# Designing a nanobody against a bacterial PD(D/E)XK endonuclease domain-containing protein

The target sequence, possibly one domain of the full protein: MHSLNKGKMGELAVQKSLIEQGYNIYAPVVDSDQVDLVVELTSGTMKRVQIKTVTELKRGTSIEVSLTKYKNTNRIDVVAVYFLPKNIIAYYPYDNSHALSLAITTGKNNQTKNRKWFYSYDRFPEFS

The starting nanobody (VHH): QVQLVESGGGLVQAGGSLRLSCAVSGRTEGFPVMGWFRQAPGKEREFVAGISYSGYKTYVADSAKGRFTISRDNAKNSVYLQMDSLKPEDTALYYCAADESGFGTDYSSPSFYDYWGQGTQVTVSS

Structure prediction before any mutation:
Amino acid sequence: MHSLNKGKMGELAVQKSLIEQGYNIYAPVVDSDQVDLVVELTSGTMKRVQIKTVTELKRGTSIEVSLTKYKNTNRIDVVAVYFLPKNIIAYYPYDNSHALSLAITTGKNNQTKNRKWFYSYDRFPEFS
Amino acid sequence: QVQLVESGGGLVQAGGSLRLSCAVSGRTEGFPVMGWFRQAPGKEREFVAGISYSGYKTYVADSAKGRFTISRDNAKNSVYLQMDSLKPEDTALYYCAADESGFGTDYSSPSFYDYWGQGTQVTVSS
Repeated sequence: MHSLNKGKMGELAVQKSLIEQGYNIYAPVVDSDQVDLVVELTSGTMKRVQIKTVTELKRGTSIEVSLTKYKNTNRIDVVAVYFLPKNIIAYYPYDNSHALSLAITTGKNNQTKNRKWFYSYDRFPEFS
Repeated sequence: QVQLVESGGGLVQAGGSLRLSCAVSGRTEGFPVMGWFRQAPGKEREFVAGISYSGYKTYVADSAKGRFTISRDNAKNSVYLQMDSLKPEDTALYYCAADESGFGTDYSSPSFYDYWGQGTQVTVSS
């Protein structure tokens, strides 16, 4: 699959999911390295979303994304991670970290402790 | 050695209520999708309700809409089925089911689910 096509698949998947969740959404007219989508909350507050499409697991267990270019920029509010092989999405409230690791397989022993579970983020985050 | 154990079944009069529980053991992370099915004697298993990990998506079969509510408590690794306004037609063995794959596909198919409990009997007398 060409990289252009998988990025577009991620954008379409995230848009569809957010519409299903009942949100108004907006896309930038000008291409940006930071914001791929804007979500309007019921309060009227706007949240900026970066979409990351992932096609392979690290070590067969986790989805890994680099967030270094967003650290300390105060330009994004949510990272939407689209995992293409399973057609699933996680919405992670961005915490200014340089990377995000989301476990997608259960640990057979203690591996699930202290891990961010992909499916815990299966809906857009609530903001106060 | 994942186990799904249902409880809360019993005998109830028509119009009554029951709350079924399903406890998951042998796994620290909850399943991406949990569901309830039922099977009356001589019939195929029938979808009742399903729920996503966060609970924001729920699916309830047409026969149960407005009467049954599915919920889950991920801290207790448990899923629940609140059954109100029960009818004799609801009499069945009720199964808890779990899907490990997490696909956003048809939750109503029994073949979608990887793990099953032993069932709890619900009997609704007229």

The target site includes helical residues Ser17, Glu20, Gln21, Pro85, Lys86, Tyr119 and Ser120, strand residue Phe83, and loop residues Leu57, Ile104, Thr106, Asn110, Thr112, Trp117, Asp122 and Arg123. Numbering runs sequentially along each chain, without an antibody scheme.

However plausible they look, all structures and binding effects here are computed rather than measured. Each mutant is built on and compared with the parent, the best design so far. The first parent is the starting nanobody, which has no reliably predicted position on the target.

## 1. E29Y/Y56F/F103P

Is the E29Y/Y56F/F103P mutant predicted to bind the target more strongly?

Result: No, it is predicted to bind more weakly. The binder trades a CDR1 acid for an aromatic ring, loses a CDR2 hydroxyl and gains a backbone-restricting proline in CDR3. Neither design docks convincingly, so contacts cannot explain the decline. The parent stays.

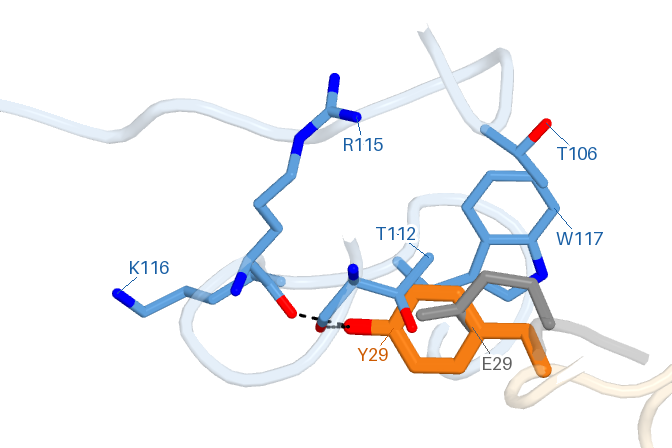
E29Y near target Thr112 and Trp117, with the old side chain gray, the new one orange and target residues blue, as in all the close-ups. Each close-up shows one of several predicted models, with close polar atoms joined by dashes; some don't hold up in repeat predictions, and the text doesn't count them.

## 2. S54Y/F103D

True or false: S54Y/F103D strengthens predicted binding to the target.

Result: False; predicted binding gets weaker. A small CDR2 serine becomes bulky, and a hydrophobic CDR3 ring becomes a charged group that is costly to bury. Placement remains uncertain, and either change could be responsible. Both are dropped.

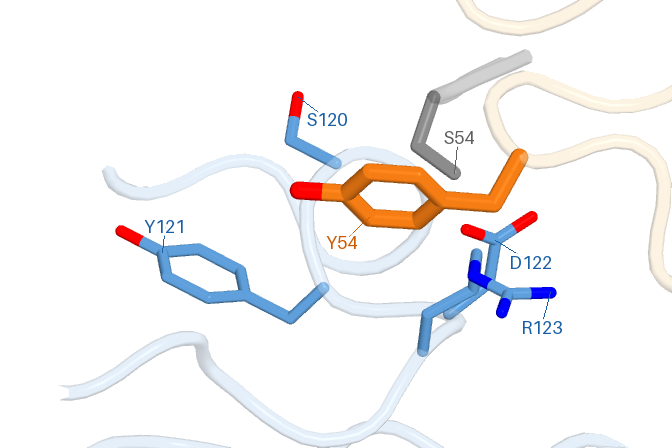
S54Y with target Ser120, Tyr121, Asp122 and Arg123.

## 3. Y56S

In predicted binding, is Y56S an improvement or a regression over the parent?

Result: A regression, so the parent stays. Serine keeps a hydroxyl at this CDR2 position but gives up the ring. No dependable contacts are available, but this lone substitution suggests that a hydroxyl cannot stand in for the whole tyrosine.

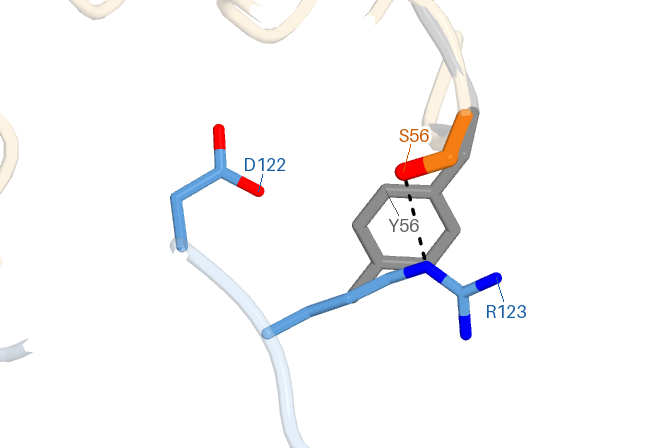
Y56S beside target Asp122 and Arg123, with the old binder laid onto the new pose.

## 4. Y53S

Is the Y53S mutant predicted to bind the target more strongly?

Result: No, it appears weaker in the model and is discarded. The same exchange now removes the ring of binder Tyr53, also in CDR2. Lost packing surface is a plausible cause, although the docking is too uncertain to identify a partner.

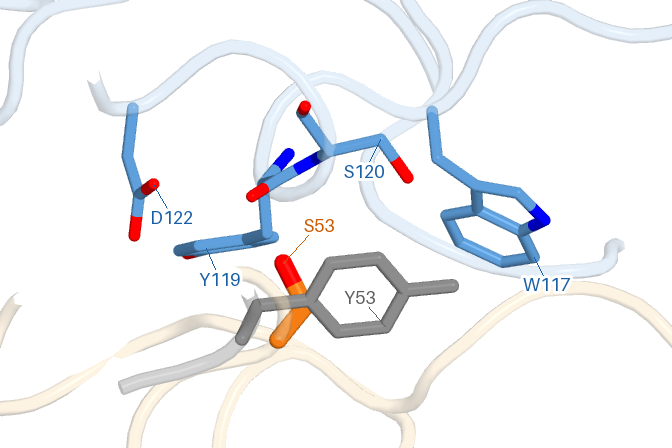
Y53S with target Trp117, Tyr119, Ser120 and Asp122.

## 5. G30I/Y56L/G102A

True or false: G30I/Y56L/G102A strengthens predicted binding.

Result: False; computed binding weakens. Replacing glycines in CDR1 and CDR3 narrows the shapes those loops can adopt, while binder Leu56 offers a branched surface instead of a flat one. The added hydrophobicity yields no settled binding mode, and the parent remains.

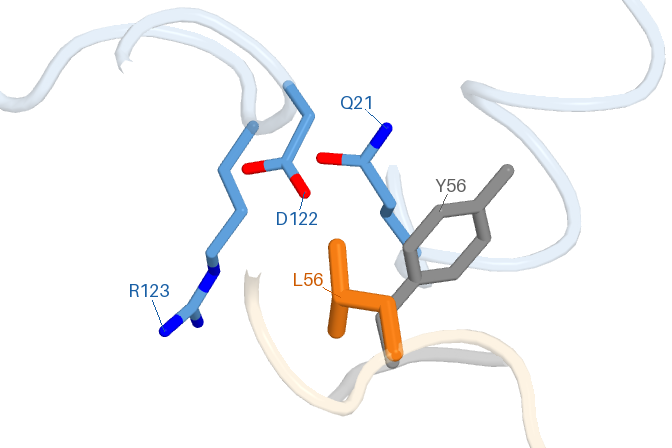
Y56L near target Gln21, Asp122 and Arg123, with the old binder laid onto the new pose.

## 6. R27P/Y56R

Is R27P/Y56R a predicted improvement or a regression in binding?

Result: A regression. The pair effectively moves a positive charge from CDR1 to CDR2 and leaves a rigid proline behind. Arginine can form salt bridges, but no trustworthy interface emerges to show one. Neither substitution is kept.

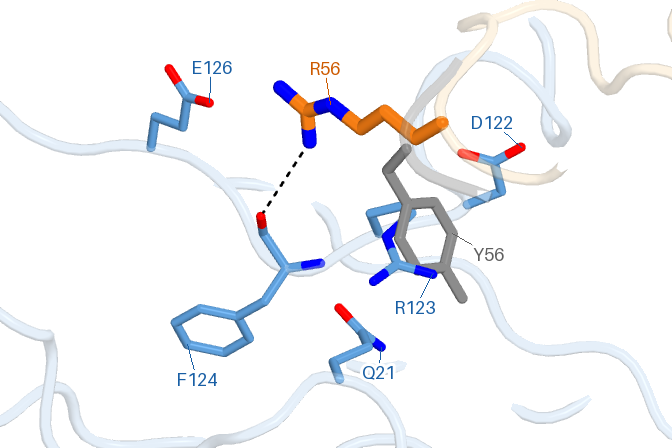
Y56R with target Gln21, Asp122, Arg123, Phe124 and Glu126.

## 7. R27K/S54T/K57S

Is the R27K/S54T/K57S mutant expected to bind more strongly?

Result: No, it is expected to bind more weakly. The first two substitutions, in CDR1 and CDR2, are conservative, whereas K57S removes a long, positive CDR2 side chain. With docking still unresolved, their effects cannot be separated. The parent stands.

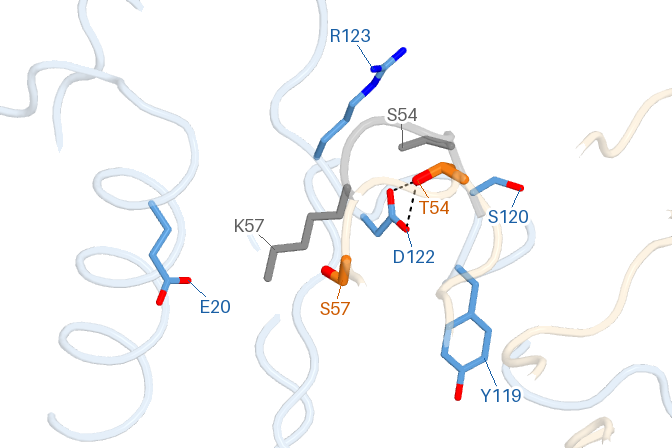
S54T and K57S with target Glu20, Tyr119, Ser120, Asp122 and Arg123.

## 8. Y56H

True or false: Y56H strengthens predicted binding.

Result: False; predicted binding declines, and the tyrosine stays. Histidine retains an aromatic ring and can form hydrogen bonds, but is smaller and more polar. Although the pose is unreliable, this single change suggests that aromaticity alone is insufficient at binder position 56.

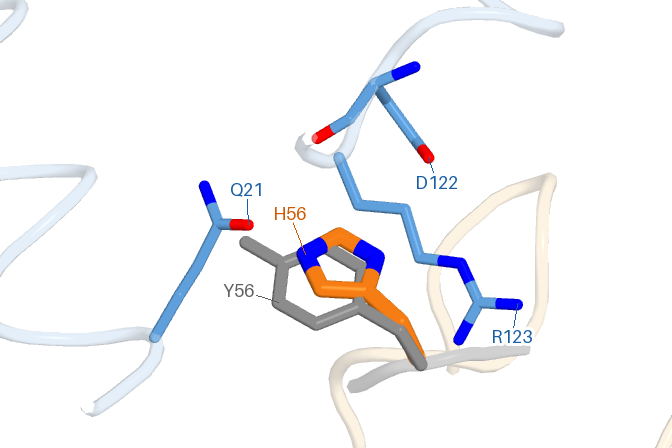
Y56H beside target Gln21, Asp122 and Arg123.

## 9. R27S/Y53D

In computed binding, is R27S/Y53D an improvement or a regression?

Result: A regression. CDR1 loses a positive charge and CDR2 exchanges a ring for a negative one. The outcome echoes Y53S, though the second substitution and the lack of a credible pose leave the cause open. The pair is dropped.

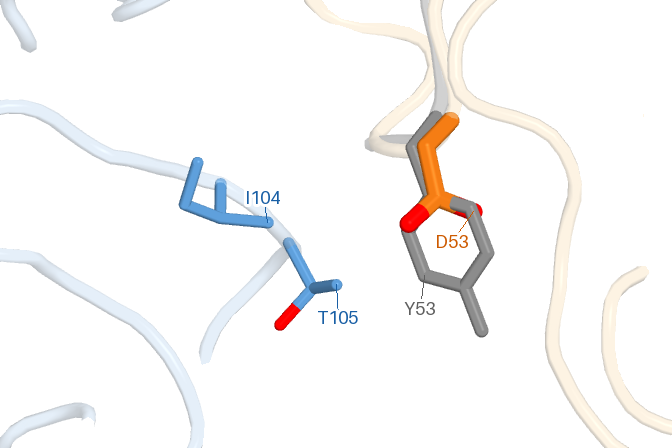
Y53D with target Ile104 and Thr105, the old binder laid onto the new pose.

## 10. Y56W/F103W

Is the Y56W/F103W mutant predicted to bind more strongly?

Result: Yes, it is predicted to bind more strongly, and a defined interface appears where the parent has none. Binder Trp56 in CDR2 rests against target Glu20, Gln21, Asp122 and Arg123 and hydrogen-bonds to the backbone of Asp122. Binder Trp103 in CDR3 lies against target Leu57, Phe83, Lys86 and Ile104.

Tryptophan plausibly suits both patches. At 56, its broad face can cover the carbon portions of polar side chains while its ring NH donates a hydrogen bond, a combination of size and polarity that the other replacements do not match. At 103, it meets a largely hydrophobic surface. Neither substitution is tested alone, so the credit belongs to the pair, and this mutant becomes the parent.

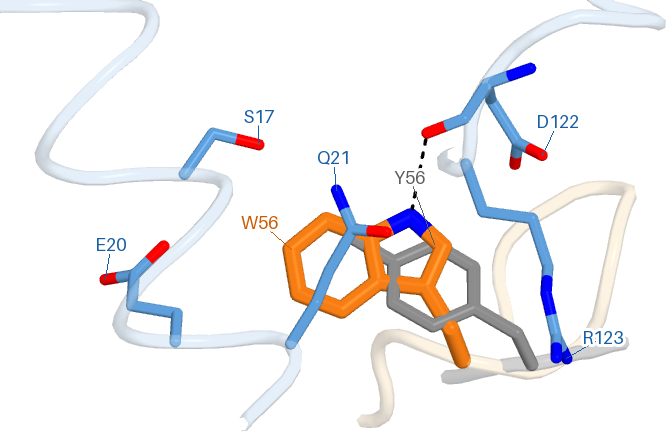
Y56W with target Ser17, Glu20, Gln21, Asp122 and Arg123.

## 11. T105G

True or false: T105G strengthens predicted binding.

Result: True, predicted binding improves. Binder Thr105 in CDR3 only grazes target Lys86, and the glycine makes no lasting contact. Elsewhere, binder Glu29 loses its hydrogen bond to target Thr112. These contacts do not explain the gain; glycine may let the loop carrying Trp103 bend more comfortably. T105G is carried forward.

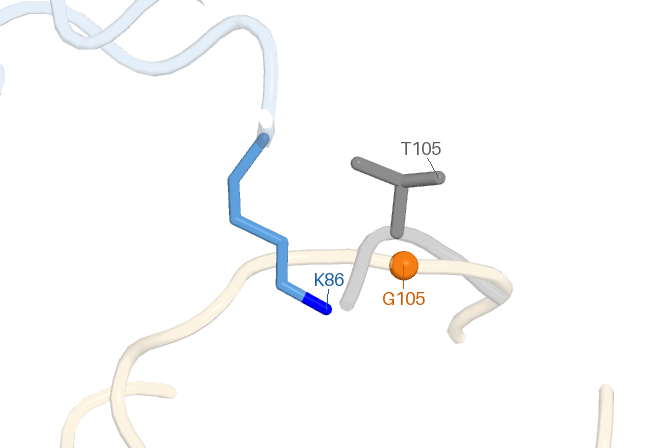
T105G near target Lys86.

## 12. G30A/Y53L/S101N

In predicted binding, is G30A/Y53L/S101N an improvement or a regression over the parent?

Result: A large regression, and the mutant no longer docks convincingly. In the parent, the backbone of binder Gly30 in CDR1 hydrogen-bonds to target Tyr119. Binder Tyr53 packs against target Tyr119 and Ser120 and bonds through its backbone to Asp122. Binder Ser101 in CDR3 merely brushes target Ile104 and Thr105.

Alanine may disturb the CDR1 backbone, and leucine cannot reproduce a flat ring. Damage around target Tyr119 is therefore a reasonable inference, consistent with the earlier replacements of Tyr53, but no single substitution can be blamed. All three are discarded.

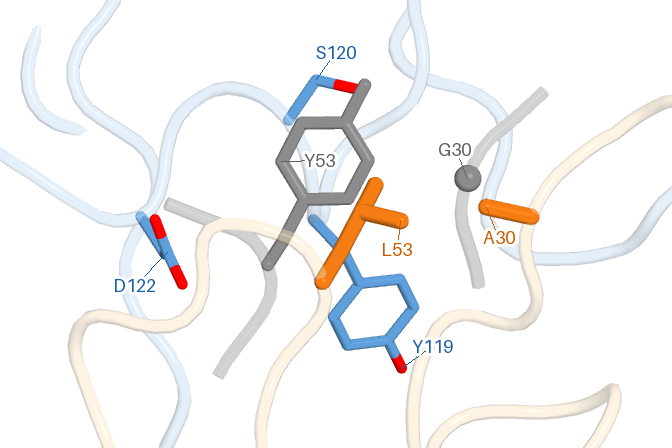
Y53L and G30A with target Tyr119, Ser120 and Asp122.

## 13. E29L/S52N/S101G

Is the E29L/S52N/S101G mutant predicted to bind more strongly?

Result: Yes, it appears stronger in the model and becomes the parent. Binder Leu29 packs against target Trp117 as the glutamate does in the parent, but offers the ring an uncharged, hydrophobic partner. Binder Asn52 in CDR2 preserves the serine's hydrogen bond to target Asp122. At binder position 101, glancing contacts give way to a hydrogen bond from the glycine backbone to target Lys86.

The pose also shifts. Binder Tyr53 reaches target Trp117, and binder Lys57 forms a salt bridge with target Glu20 while approaching the like-charged Lys16. Binder Arg27 loses its hydrogen bond to target Tyr119, and binder Trp103 leaves target Leu57 and Phe83. The gain may reflect this whole rearrangement, and cannot be assigned to one substitution.

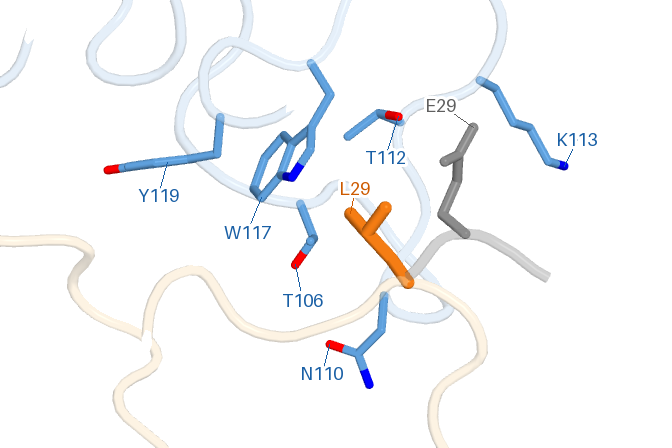
E29L with target Thr106, Asn110, Thr112, Lys113, Trp117 and Tyr119.

## 14. D99G/D106T

True or false: D99G/D106T strengthens predicted binding.

Result: True, computed binding improves, and both substitutions are kept. Neither CDR3 position holds a steady target contact before or after, so the effect is probably indirect, through loop shape or the removal of two negative charges.

Binder Trp56 gains another hydrogen bond to target Asp122, the backbone of binder Glu100 bonds to target Lys86, and binder Trp103 returns to target Phe83. Binder Lys57 is no longer close to target Lys16. In exchange, the backbones of binder Gly102 and Gly104 lose hydrogen bonds to target Tyr119 and the Lys86 backbone, respectively.

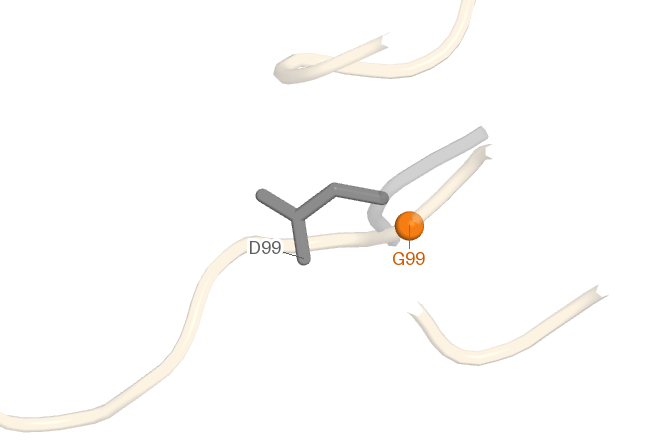
D99G, with no target residue close enough to be drawn.

## 15. P32S/E100D

Is P32S/E100D a predicted improvement or a regression in binding?

Result: A large regression, so the parent stays. Binder Pro32 in CDR1 packs against target Trp117 and Tyr119, whereas the more flexible, polar serine retains only Tyr119. In CDR3, the shorter Asp100 gives up the backbone hydrogen bond to target Lys86, instead packing against Tyr119 and bonding to it through the backbone.

Binder Gly101 also loses its bond to target Lys86, binder Trp103 leaves target Phe83 and Pro85, and binder Lys57 again approaches target Lys16. New contacts, from binder Leu29 to target Thr112 and the binder Gly30 backbone to target Trp117, evidently do not compensate. The pair seems to loosen CDR3's hold around Lys86, though either substitution could be the cause.

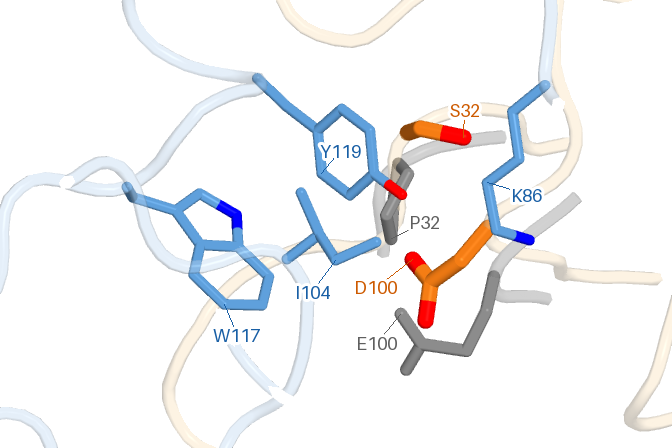
E100D and P32S with target Lys86, Ile104, Trp117 and Tyr119.

## What the predictions favor

The best design is the mutant from trial 14, carrying E29L/S52N/Y56W/D99G/S101G/F103W/T105G/D106T. Its interface is modelled with confidence, and its predicted binding is far better than the start's.

Its sequence: QVQLVESGGGLVQAGGSLRLSCAVSGRTLGFPVMGWFRQAPGKEREFVAGINYSGWKTYVADSAKGRFTISRDNAKNSVYLQMDSLKPEDTALYYCAAGEGGWGGTYSSPSFYDYWGQGTQVTVSS

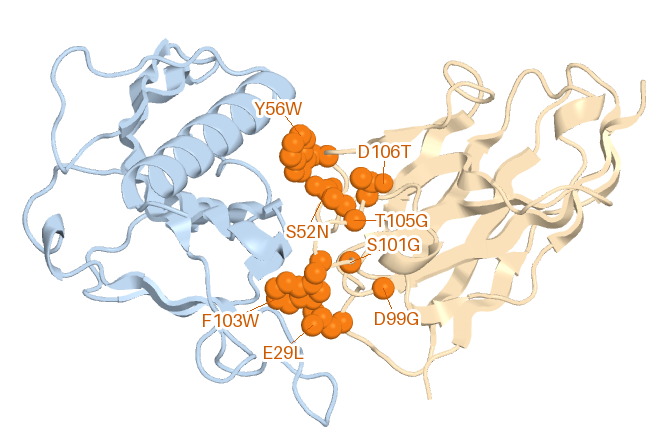
The whole final complex, with the target pale blue, the binder pale orange and side chains that differ from the start as orange spheres.

The predictions favor a binder that covers three patches. Around target Glu20, Gln21, Asp122 and Arg123, they favor a large aromatic hydrogen-bond donor, binder Trp56, supported by small polar residues, Asn52 and Ser54, that bond to Asp122. A positive side chain at binder 57 pairs with target Glu20, preferably while staying clear of Lys16.

At target Trp117 and Tyr119, they favor rings and hydrophobic side chains: binder Tyr53 and Pro32 against both, and Leu29 against Trp117. Binder Arg27 rests on target Asn110 nearby. At target Phe83, Pro85 and Lys86, they favor a broad ring, binder Trp103, with backbone hydrogen bonds from binder Glu100 and Gly101 to Lys86. Glycine at binder 105 is favored on its own, and Gly99 and Thr106 as a pair, all without steady target contact.

The changes to avoid are shrinking the binder's rings at 53 or 56 and, on the weaker evidence of combined substitutions, putting proline or aspartate at 103, enlarging Gly30, or replacing Pro32 while shortening Glu100.